# Mutating a nanobody against an ASCH domain-containing protein

The target was an ASCH domain-containing protein from a marine sediment metagenome.

Target sequence: MTTKILYLTLKRKWFDLIAKGEKRIEYREVKPYWTRRLLDKDGIIKAFDEIHFRNGYGKDAPLLKTEWWGMVENNGMYEILIGDVIK

Starting nanobody, numbered sequentially along the chain: QVQLQESGGGLVQAGGSLRLSCAASGRTLSDYNMGWFRQAPGKEREFVAAIAAVSGKAKYVDSVKGRFTISRDNSKNTVYLEMNSLKPEDTAVYYCGAGDYYSGDLYNADSYDYWGQGTQVTVSS

Modelled complex:
Amino acid sequence: MTTKILYLTLKRKWFDLIAKGEKRIEYREVKPYWTRRLLDKDGIIKAFDEIHFRNGYGKDAPLLKTEWWGMVENNGMYEILIGDVIK
Amino acid sequence: QVQLQESGGGLVQAGGSLRLSCAASGRTLSDYNMGWFRQAPGKEREFVAAIAAVSGKAKYVDSVKGRFTISRDNSKNTVYLEMNSLKPEDTAVYYCGAGDYYSGDLYNADSYDYWGQGTQVTVSS
């Protein structure tokens, strides 16, 4: 069974808030780039297991893992629900 | 806007089983984090189990892991707590709570805006 991971890059402020458990929703605009990343070709939300956040680009960028608690589409935004931090 | 009614409590011998139900009216439960909390006499209400809105991810307090199972049936607008291998220390009034999915802290009673009246579970030794 393969773990399905959503990869996101964040600025330090938001990365740190997620690490503390204080930020539980991440937002992305409903636009083609994000739609292709978050929905399959049938328009069904992809069944991710985890979200992996990086603060920056490159192999040494800080990494934070959380559970994926689903997603809601609201007011032109994808609302990604962030679960518990995973060690 | 959401009314919750617990049922299924009662008196049971240690080692026994009960299934609690939490029926909702007013709104569908799919957008709510649903939690079970319990309160023994002279103690504060404590977290037992929760099922996250949208994803359906279940979380449990360590003392009930492997014995209790939370589930949701959206067609019946009902949340269940299946309790197996019951112990006298499980004796409490069990409350069902519903909180908006924007409140991601499943473990804190303050994250739940709507509550049922509670159902008594008594486990005799």

Every structure and outcome here came from computation, so stronger and weaker refer to predictions, not measured affinities.

## A52L and S55G

The first mutant combined A52L and S55G in CDR2, and its predicted binding was weaker than that of the starting design, which remained the baseline. The nanobody's Ala52 and Ser55 had both rested against the target's Trp69, with Ser55 also forming a backbone-to-backbone hydrogen bond to it. The mutant had no reliable pose. Leucine may have crowded the tryptophan, or glycine may have loosened the loop.

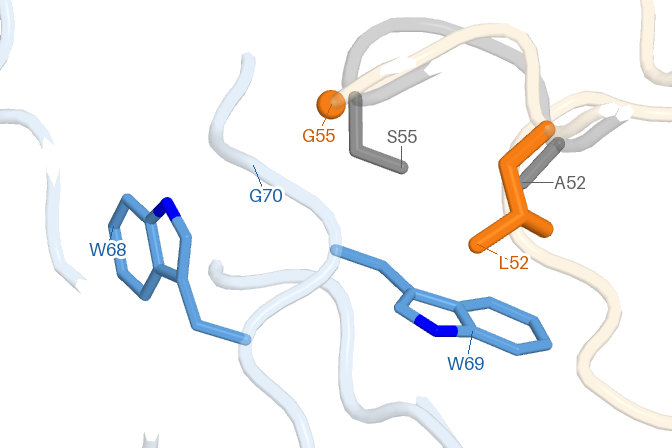
S55G and A52L are overlaid on the earlier pose near target Trp68, Trp69 and Gly70, with old side chains in gray, new ones in orange and target residues in blue. Throughout, dashed lines are the polar contacts of just the one model drawn; the description keeps to bonds found in a majority of the models.

## A52L

A52L on its own also weakened predicted binding. Alanine's methyl group had packed against the target's Trp69, whereas the leucine mutant could not be placed with confidence. This mutation was therefore enough to do harm without S55G, perhaps because leucine's shape fitted poorly beside the indole ring.

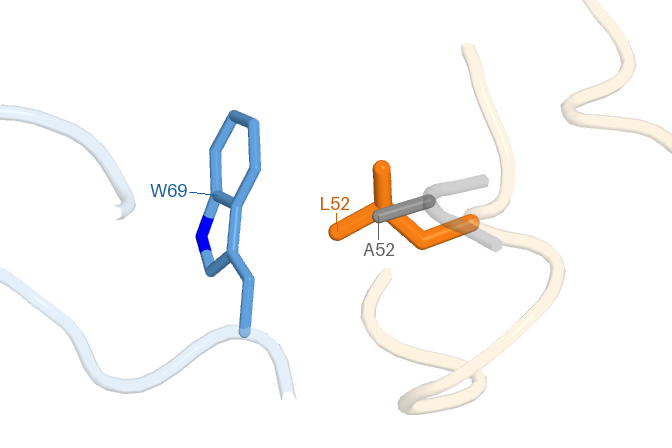
A52L is shown beside the target's Trp69.

## Y101L and L106M

Moving to CDR3, Y101L with L106M gave weaker predicted binding than the baseline. The nanobody's Tyr101 had lain against the target's Ile25, Val72 and Leu81 while hydrogen-bonding to Glu79, and its Leu106 had touched the target's Trp69. Both replacements were hydrophobic, but leucine has neither tyrosine's flat ring nor its hydroxyl. That loss was a plausible cause, although no dependable pose emerged and methionine could have contributed.

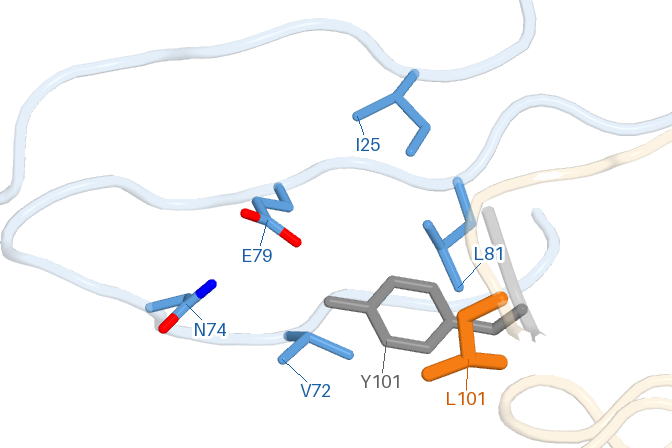
Y101L is superimposed on the earlier pose among target Ile25, Val72, Asn74, Glu79 and Leu81.

## Y101R and L106W

With Y101R and L106W at the same positions, predicted binding was again weaker. Arginine could in principle have paired with the target's Glu79, but it also brought a charge to the hydrophobic patch that the tyrosine had covered. Tryptophan, meanwhile, needed more room than leucine beside the target's Trp69. The modelled complex was too uncertain to show which mattered.

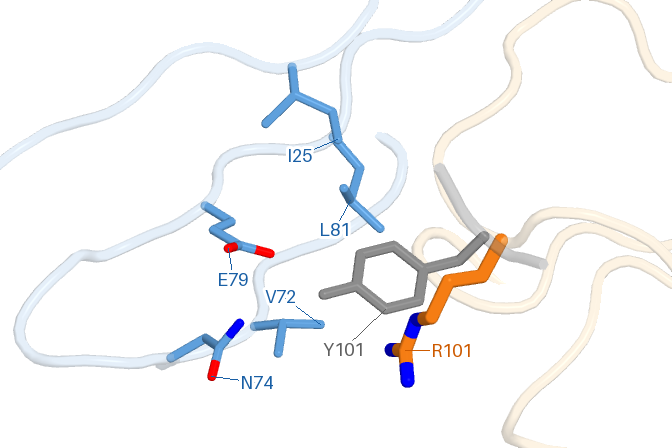
Y101R is laid onto the earlier pose near target Ile25, Val72, Asn74, Glu79 and Leu81.

## S55V

The single CDR2 mutation S55V strengthened predicted binding, and this mutant became the baseline. Serine had both packed against the target's Trp69 and made a backbone hydrogen bond with it. Valine kept the packing, while the hydrogen bond no longer appeared. The likely explanation was that a compact, nonpolar side chain suited the tryptophan's surface well enough to outweigh that loss.

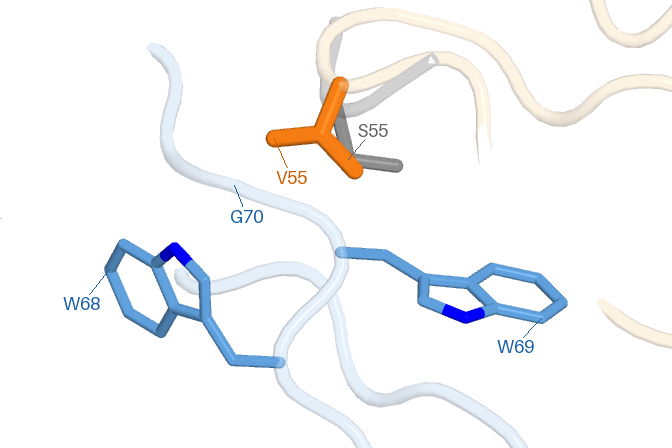
S55V is shown next to target Trp68, Trp69 and Gly70.

## G104E

Introducing G104E into CDR3 made predicted binding far weaker than in the S55V baseline. The nanobody's Gly104 had formed a backbone hydrogen bond with Arg24, in a loop of the target. A glutamate near an arginine might suggest a salt bridge, yet the mutant found no convincing pose. The backbone may have approached so closely here that a long side chain had nowhere to go.

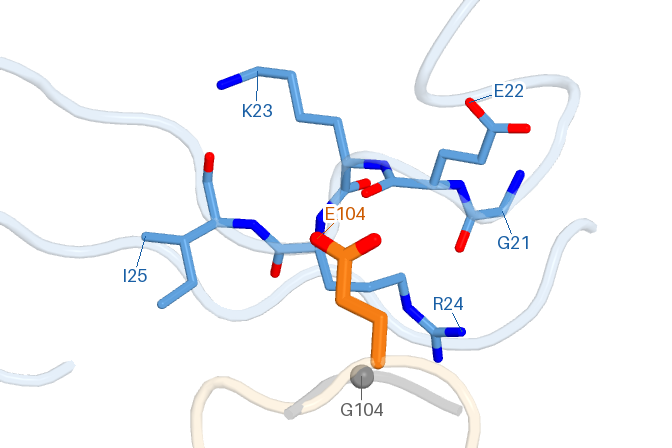
G104E is overlaid on the earlier pose beside target residues Gly21 through Ile25, including Arg24.

## Y101K and Y102D

Y101K and Y102D replaced the neighboring CDR3 tyrosines together, and predicted binding became much weaker. Alongside Tyr101, the nanobody's Tyr102 had packed against the target's Ile25 and Glu79 and hydrogen-bonded to Asn74 and Glu79. The mutant's position on the target was unresolved. Exchanging both rings for charges probably sacrificed hydrophobic cover, and the aspartate may also have been repelled by the target's Glu79.

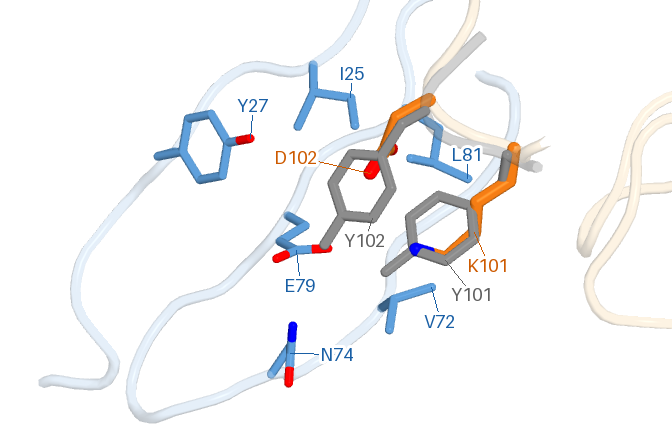
Y101K and Y102D are superimposed on the earlier pose near target Ile25, Tyr27, Val72, Asn74, Glu79 and Leu81.

## V54M, Y101K, Y102H and D105E

The next mutant carried V54M, Y101K, Y102H and D105E, and was predicted to bind far more weakly. In the baseline, the nanobody's Val54 sat against the target's Gly70 and Leu81, while its Asp105 only grazed Arg24. Histidine retained a ring at position 102, but a smaller and more polar one. Losing both tyrosines again was a reasonable suspect, though without a trustworthy pose no mutation could be singled out.

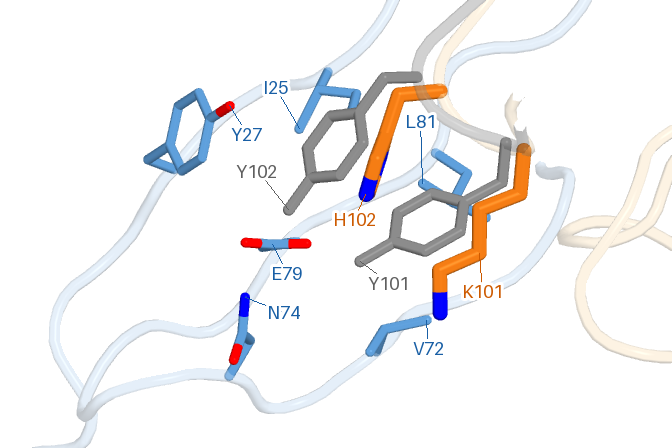
Y102H and Y101K are laid onto the earlier pose among target Ile25, Tyr27, Val72, Asn74, Glu79 and Leu81.

## K57N, Y102L, G104S and L106K

Combining K57N, Y102L, G104S and L106K likewise left predicted binding much weaker. The nanobody's Lys57 had lain along the target's Glu67 and Trp69, and asparagine offered less reach and no charge. Leucine at 102 could not reproduce tyrosine's side-chain hydrogen bonds, serine added a polar group near the target's Arg24, and lysine replaced a hydrophobic partner of Trp69. Any of these might explain why no clear binding mode was found.

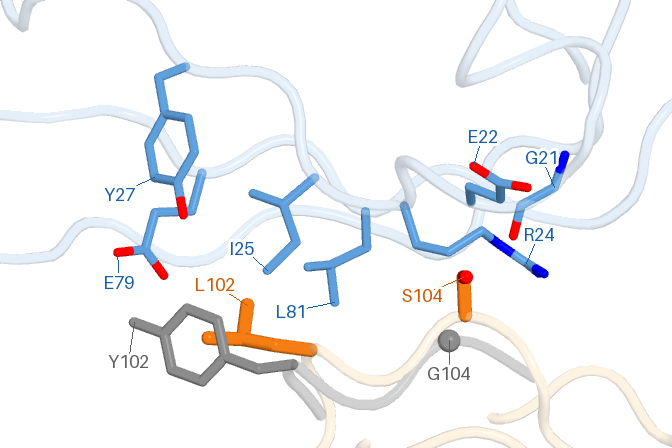
Y102L and G104S are overlaid on the earlier pose near target Gly21, Glu22, Arg24, Ile25, Tyr27, Glu79 and Leu81.

## A53I

For A53I alone, in CDR2, predicted binding was far weaker. The nanobody's Ala53 had only brushed the target's Trp69, and the mutant could not be positioned reliably, so the contacts did not explain the result. One possibility was that the larger side chain distorted the loop that presented the neighboring residues to the target.

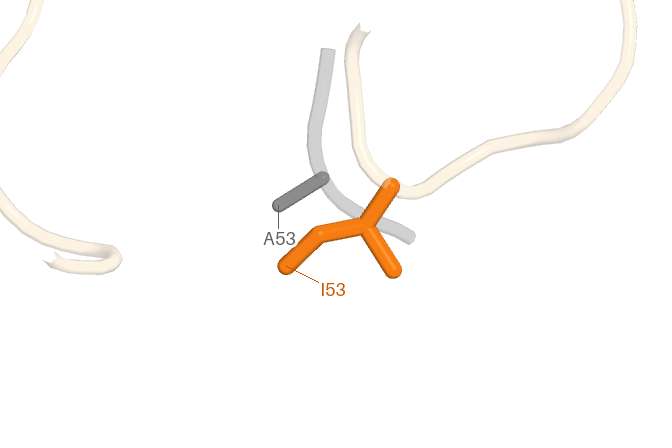
A53I is superimposed on the earlier pose, with no target residue close enough to be drawn.

## K57H, G104P, L106S and Y107L

K57H, G104P, L106S and Y107L together weakened predicted binding sharply. The nanobody's Tyr107 had packed against the target's Asp84 and hydrogen-bonded to it, a bond that leucine's side chain could not supply. Histidine and serine altered residues that had flanked the target's Trp69, and proline constrained the backbone that had met Arg24. The pose was uncertain, and the loss may have had several sources.

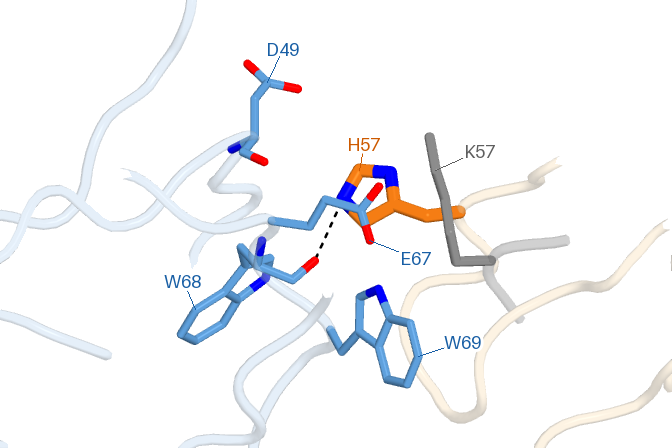
K57H is shown near target Asp49, Glu67, Trp68 and Trp69.

## V55A, G104N, D105Y and Y107F

A mutant bearing V55A, G104N, D105Y and Y107F had much weaker predicted binding. Alanine trimmed the valine that had packed on the target's Trp69, while asparagine and tyrosine added bulk near Arg24. Phenylalanine preserved the ring at 107 but lacked a hydroxyl for the target's Asp84. These were all plausible liabilities, but no credible pose was available to distinguish them.

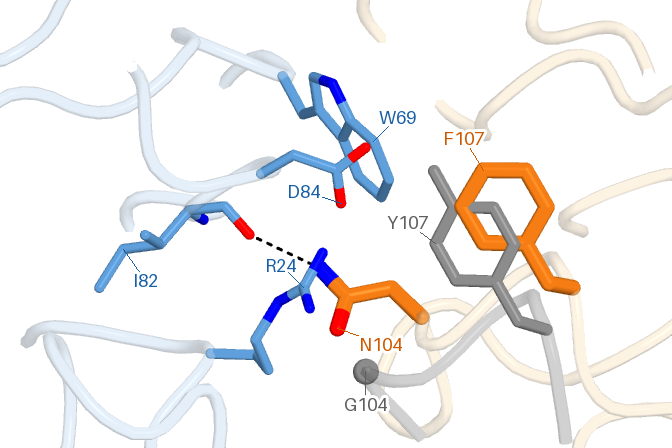
G104N and Y107F are shown with target Arg24, Trp69, Ile82 and Asp84.

## Y101F

Y101F removed just a hydroxyl group, and predicted binding was weaker, so the S55V baseline stayed in place. Phenylalanine still packed against the target's Val72 and Leu81, but the hydrogen bond to Glu79 and the contact with Ile25 were gone. This suggested that the ring was sufficient to occupy part of the hydrophobic patch, while the hydroxyl helped to seat it in this baseline.

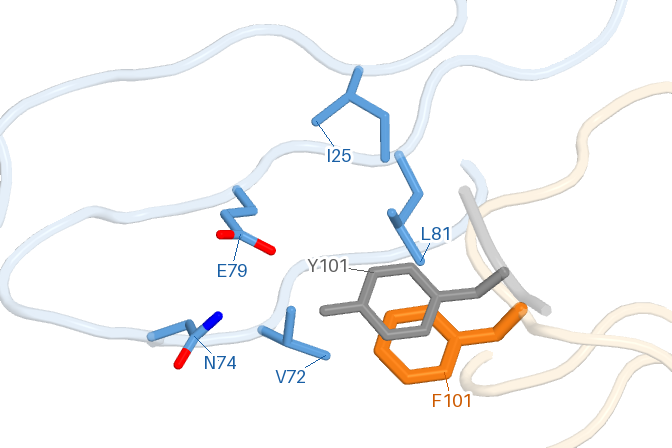
Y101F is shown among target Ile25, Val72, Asn74, Glu79 and Leu81.

## Y101F, Y102L, G104L and Y107F

When Y101F was joined by Y102L, G104L and Y107F, predicted binding fell far below the baseline. The tyrosine hydroxyls available to the target's Asn74, Glu79 and Asp84 were all removed, and a bulky leucine replaced the glycine by Arg24. No stable picture of the complex emerged. Greater hydrophobicity seemed a poor substitute for matching the polar groups on this surface.

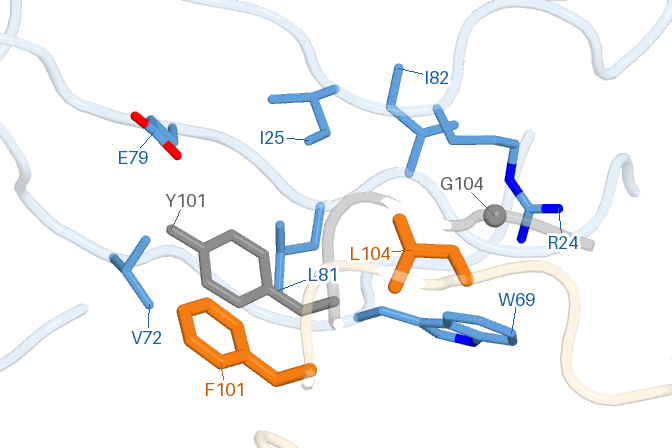
Y101F and G104L are shown with target Arg24, Ile25, Trp69, Val72, Glu79, Leu81 and Ile82.

## V55N and D105S

Pairing V55N with D105S produced far weaker predicted binding. Asparagine put a polar amide where valine had met the target's Trp69, and serine removed a negative charge that had lain at the edge of Arg24. The first change was consistent with a preference for a compact nonpolar residue at 55, but the pose was unreliable and the second could not be excluded.

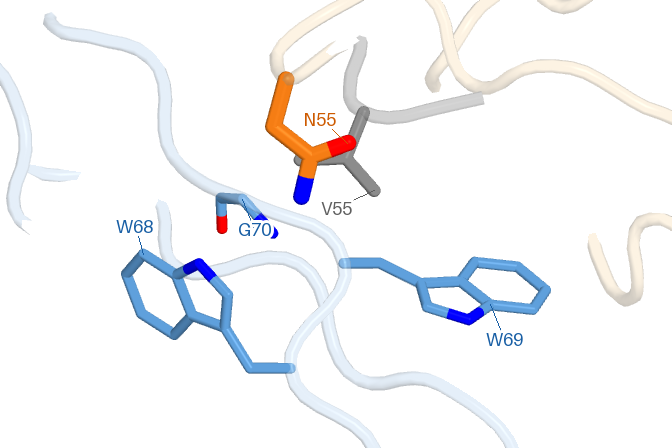
V55N is shown beside target Trp68, Trp69 and Gly70.

## V55F and K57N

Predicted binding for the V55F and K57N mutant was also much weaker. Both original residues had packed against the target's Trp69, with the lysine also touching Glu67. Phenylalanine might have stacked on the tryptophan, but no well-defined complex supported that idea. Its ring may have been too large, or losing the lysine's length and charge may have been responsible.

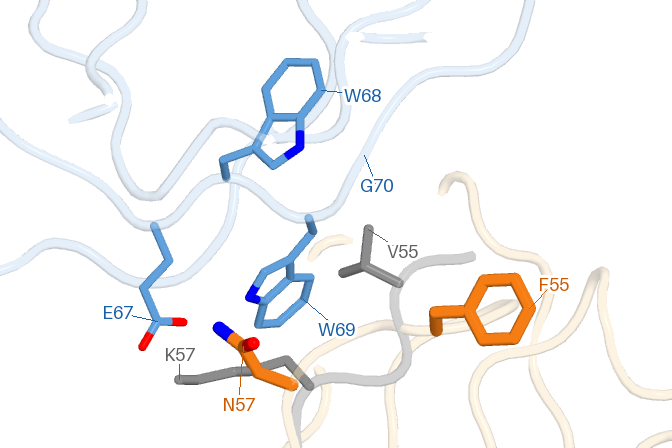
V55F and K57N are laid onto the earlier pose near target Glu67, Trp68, Trp69 and Gly70.

## A52I, V54L, A58T and G99A

A52I, V54L, A58T and G99A together gave stronger predicted binding, and all were carried into the new baseline. The nanobody's Ile52 packed against the target's Trp69, as alanine had, and Leu54 retained valine's contacts with Gly70 and Leu81. Positions 58 and 99 made no consistent contact before or after.

Other contacts shifted. The nanobody's Tyr102 gained packing against the target's Leu81, its Lys57 left Trp69, and its Tyr101 lost both the Ile25 contact and the hydrogen bond to Glu79. That bond was therefore dispensable in this setting.

Fuller hydrophobic packing from CDR2 could explain the gain, although no mutation was isolated. The contrast with A52L suggested that size alone was not the problem at 52: isoleucine branches closer to the backbone, and the accompanying mutations may also have helped it fit.

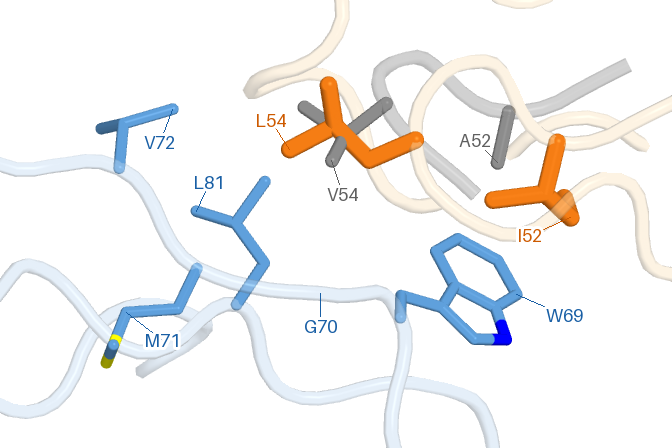
V54L and A52I are shown against target Trp69, Gly70, Met71, Val72 and Leu81.

## L54R, Y101G, G104S and Y107S

Relative to this baseline, L54R, Y101G, G104S and Y107S made predicted binding far weaker, and none was retained. Arginine brought a charge to the site by the target's Gly70 and Leu81, glycine removed the ring covering Val72 and Leu81, and serine at 107 had much less reach toward Asp84. The other serine replaced the glycine by Arg24. The mutant could not be confidently placed, probably because so much packing was disturbed together.

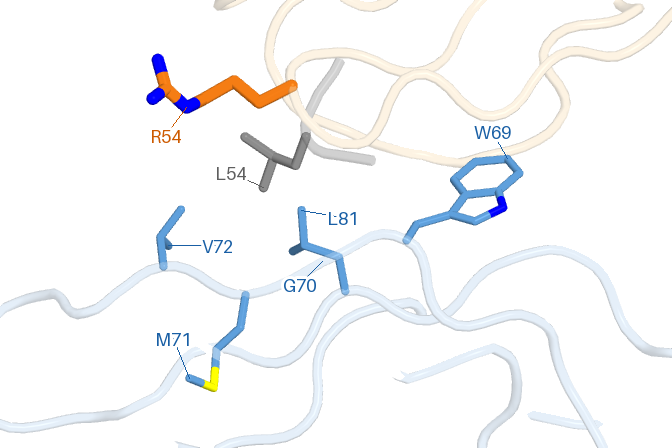
L54R is overlaid on the earlier pose near target Trp69, Gly70, Met71, Val72 and Leu81.

## G104A and S111A

With G104A and S111A in CDR3, predicted binding grew stronger, and both mutations entered the baseline. The nanobody's Ala104 packed against the target's Arg24 in place of glycine's backbone hydrogen bond, while position 111 had no regular target contact as either residue. A methyl group may have fitted where larger side chains could not. An indirect effect of S111A on the loop remained possible, so the credit belonged to the pair.

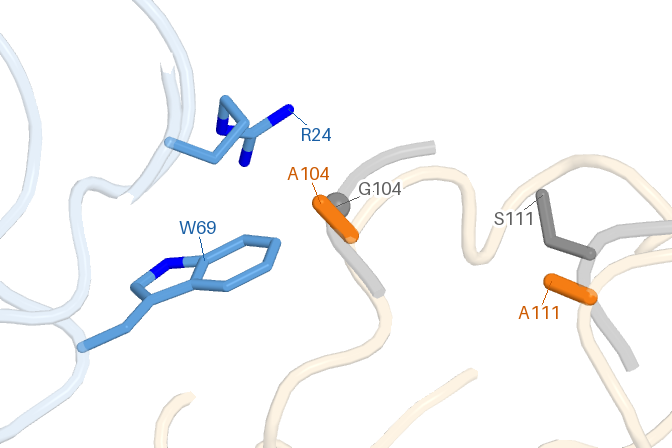
G104A and S111A are shown with the target's Arg24 and Trp69.

## The resulting design

The best design overall carried A52I, V54L, S55V, A58T, G99A, G104A and S111A. Its predicted binding was far stronger than that of the starting nanobody, although the modelled interface was only moderately confident.

Final sequence: QVQLQESGGGLVQAGGSLRLSCAASGRTLSDYNMGWFRQAPGKEREFVAAIIALVGKTKYVDSVKGRFTISRDNSKNTVYLEMNSLKPEDTAVYYCGAADYYSADLYNADAYDYWGQGTQVTVSS

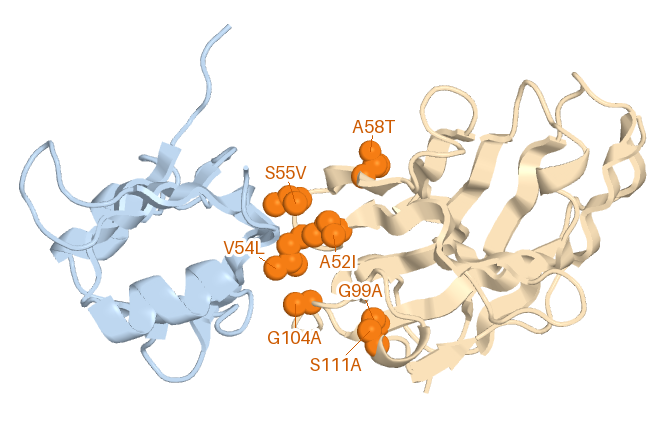
The whole final complex is shown with the target in pale blue, the nanobody in pale orange and side chains that differ from the start as orange spheres.

## What the predictions favored against this target

The predictions favored aliphatic side chains on the target's strands. The nanobody's Ile52, Val55 and Leu106 gathered around Trp69, while its Leu54 covered Gly70 and Leu81. Among these, only valine at 55 was shown to help by itself.

Tyrosines suited the places where hydrophobic and acidic surfaces met. In the final model, the nanobody's Tyr101 packed on the target's Val72, its Tyr102 covered Ile25 and Leu81 while hydrogen-bonding to Glu79, and its Tyr107 hydrogen-bonded to Asp84. Positive charge had a place too: the nanobody's Lys57 formed a salt bridge with the target's Glu67, and its Lys59, never mutated, paired with Glu67 and Asp84. Beside the target's Arg24, the preferred designs kept position 104 very small, as glycine or alanine.

The clearest mutations to avoid were A52L, A53I, Y101F and G104E, each of which weakened predicted binding on its own. Evidence from combined mutations also argued, less specifically, against removing the CDR3 tyrosines, putting charged or polar groups on the hydrophobic patches, or placing anything larger than alanine at 104.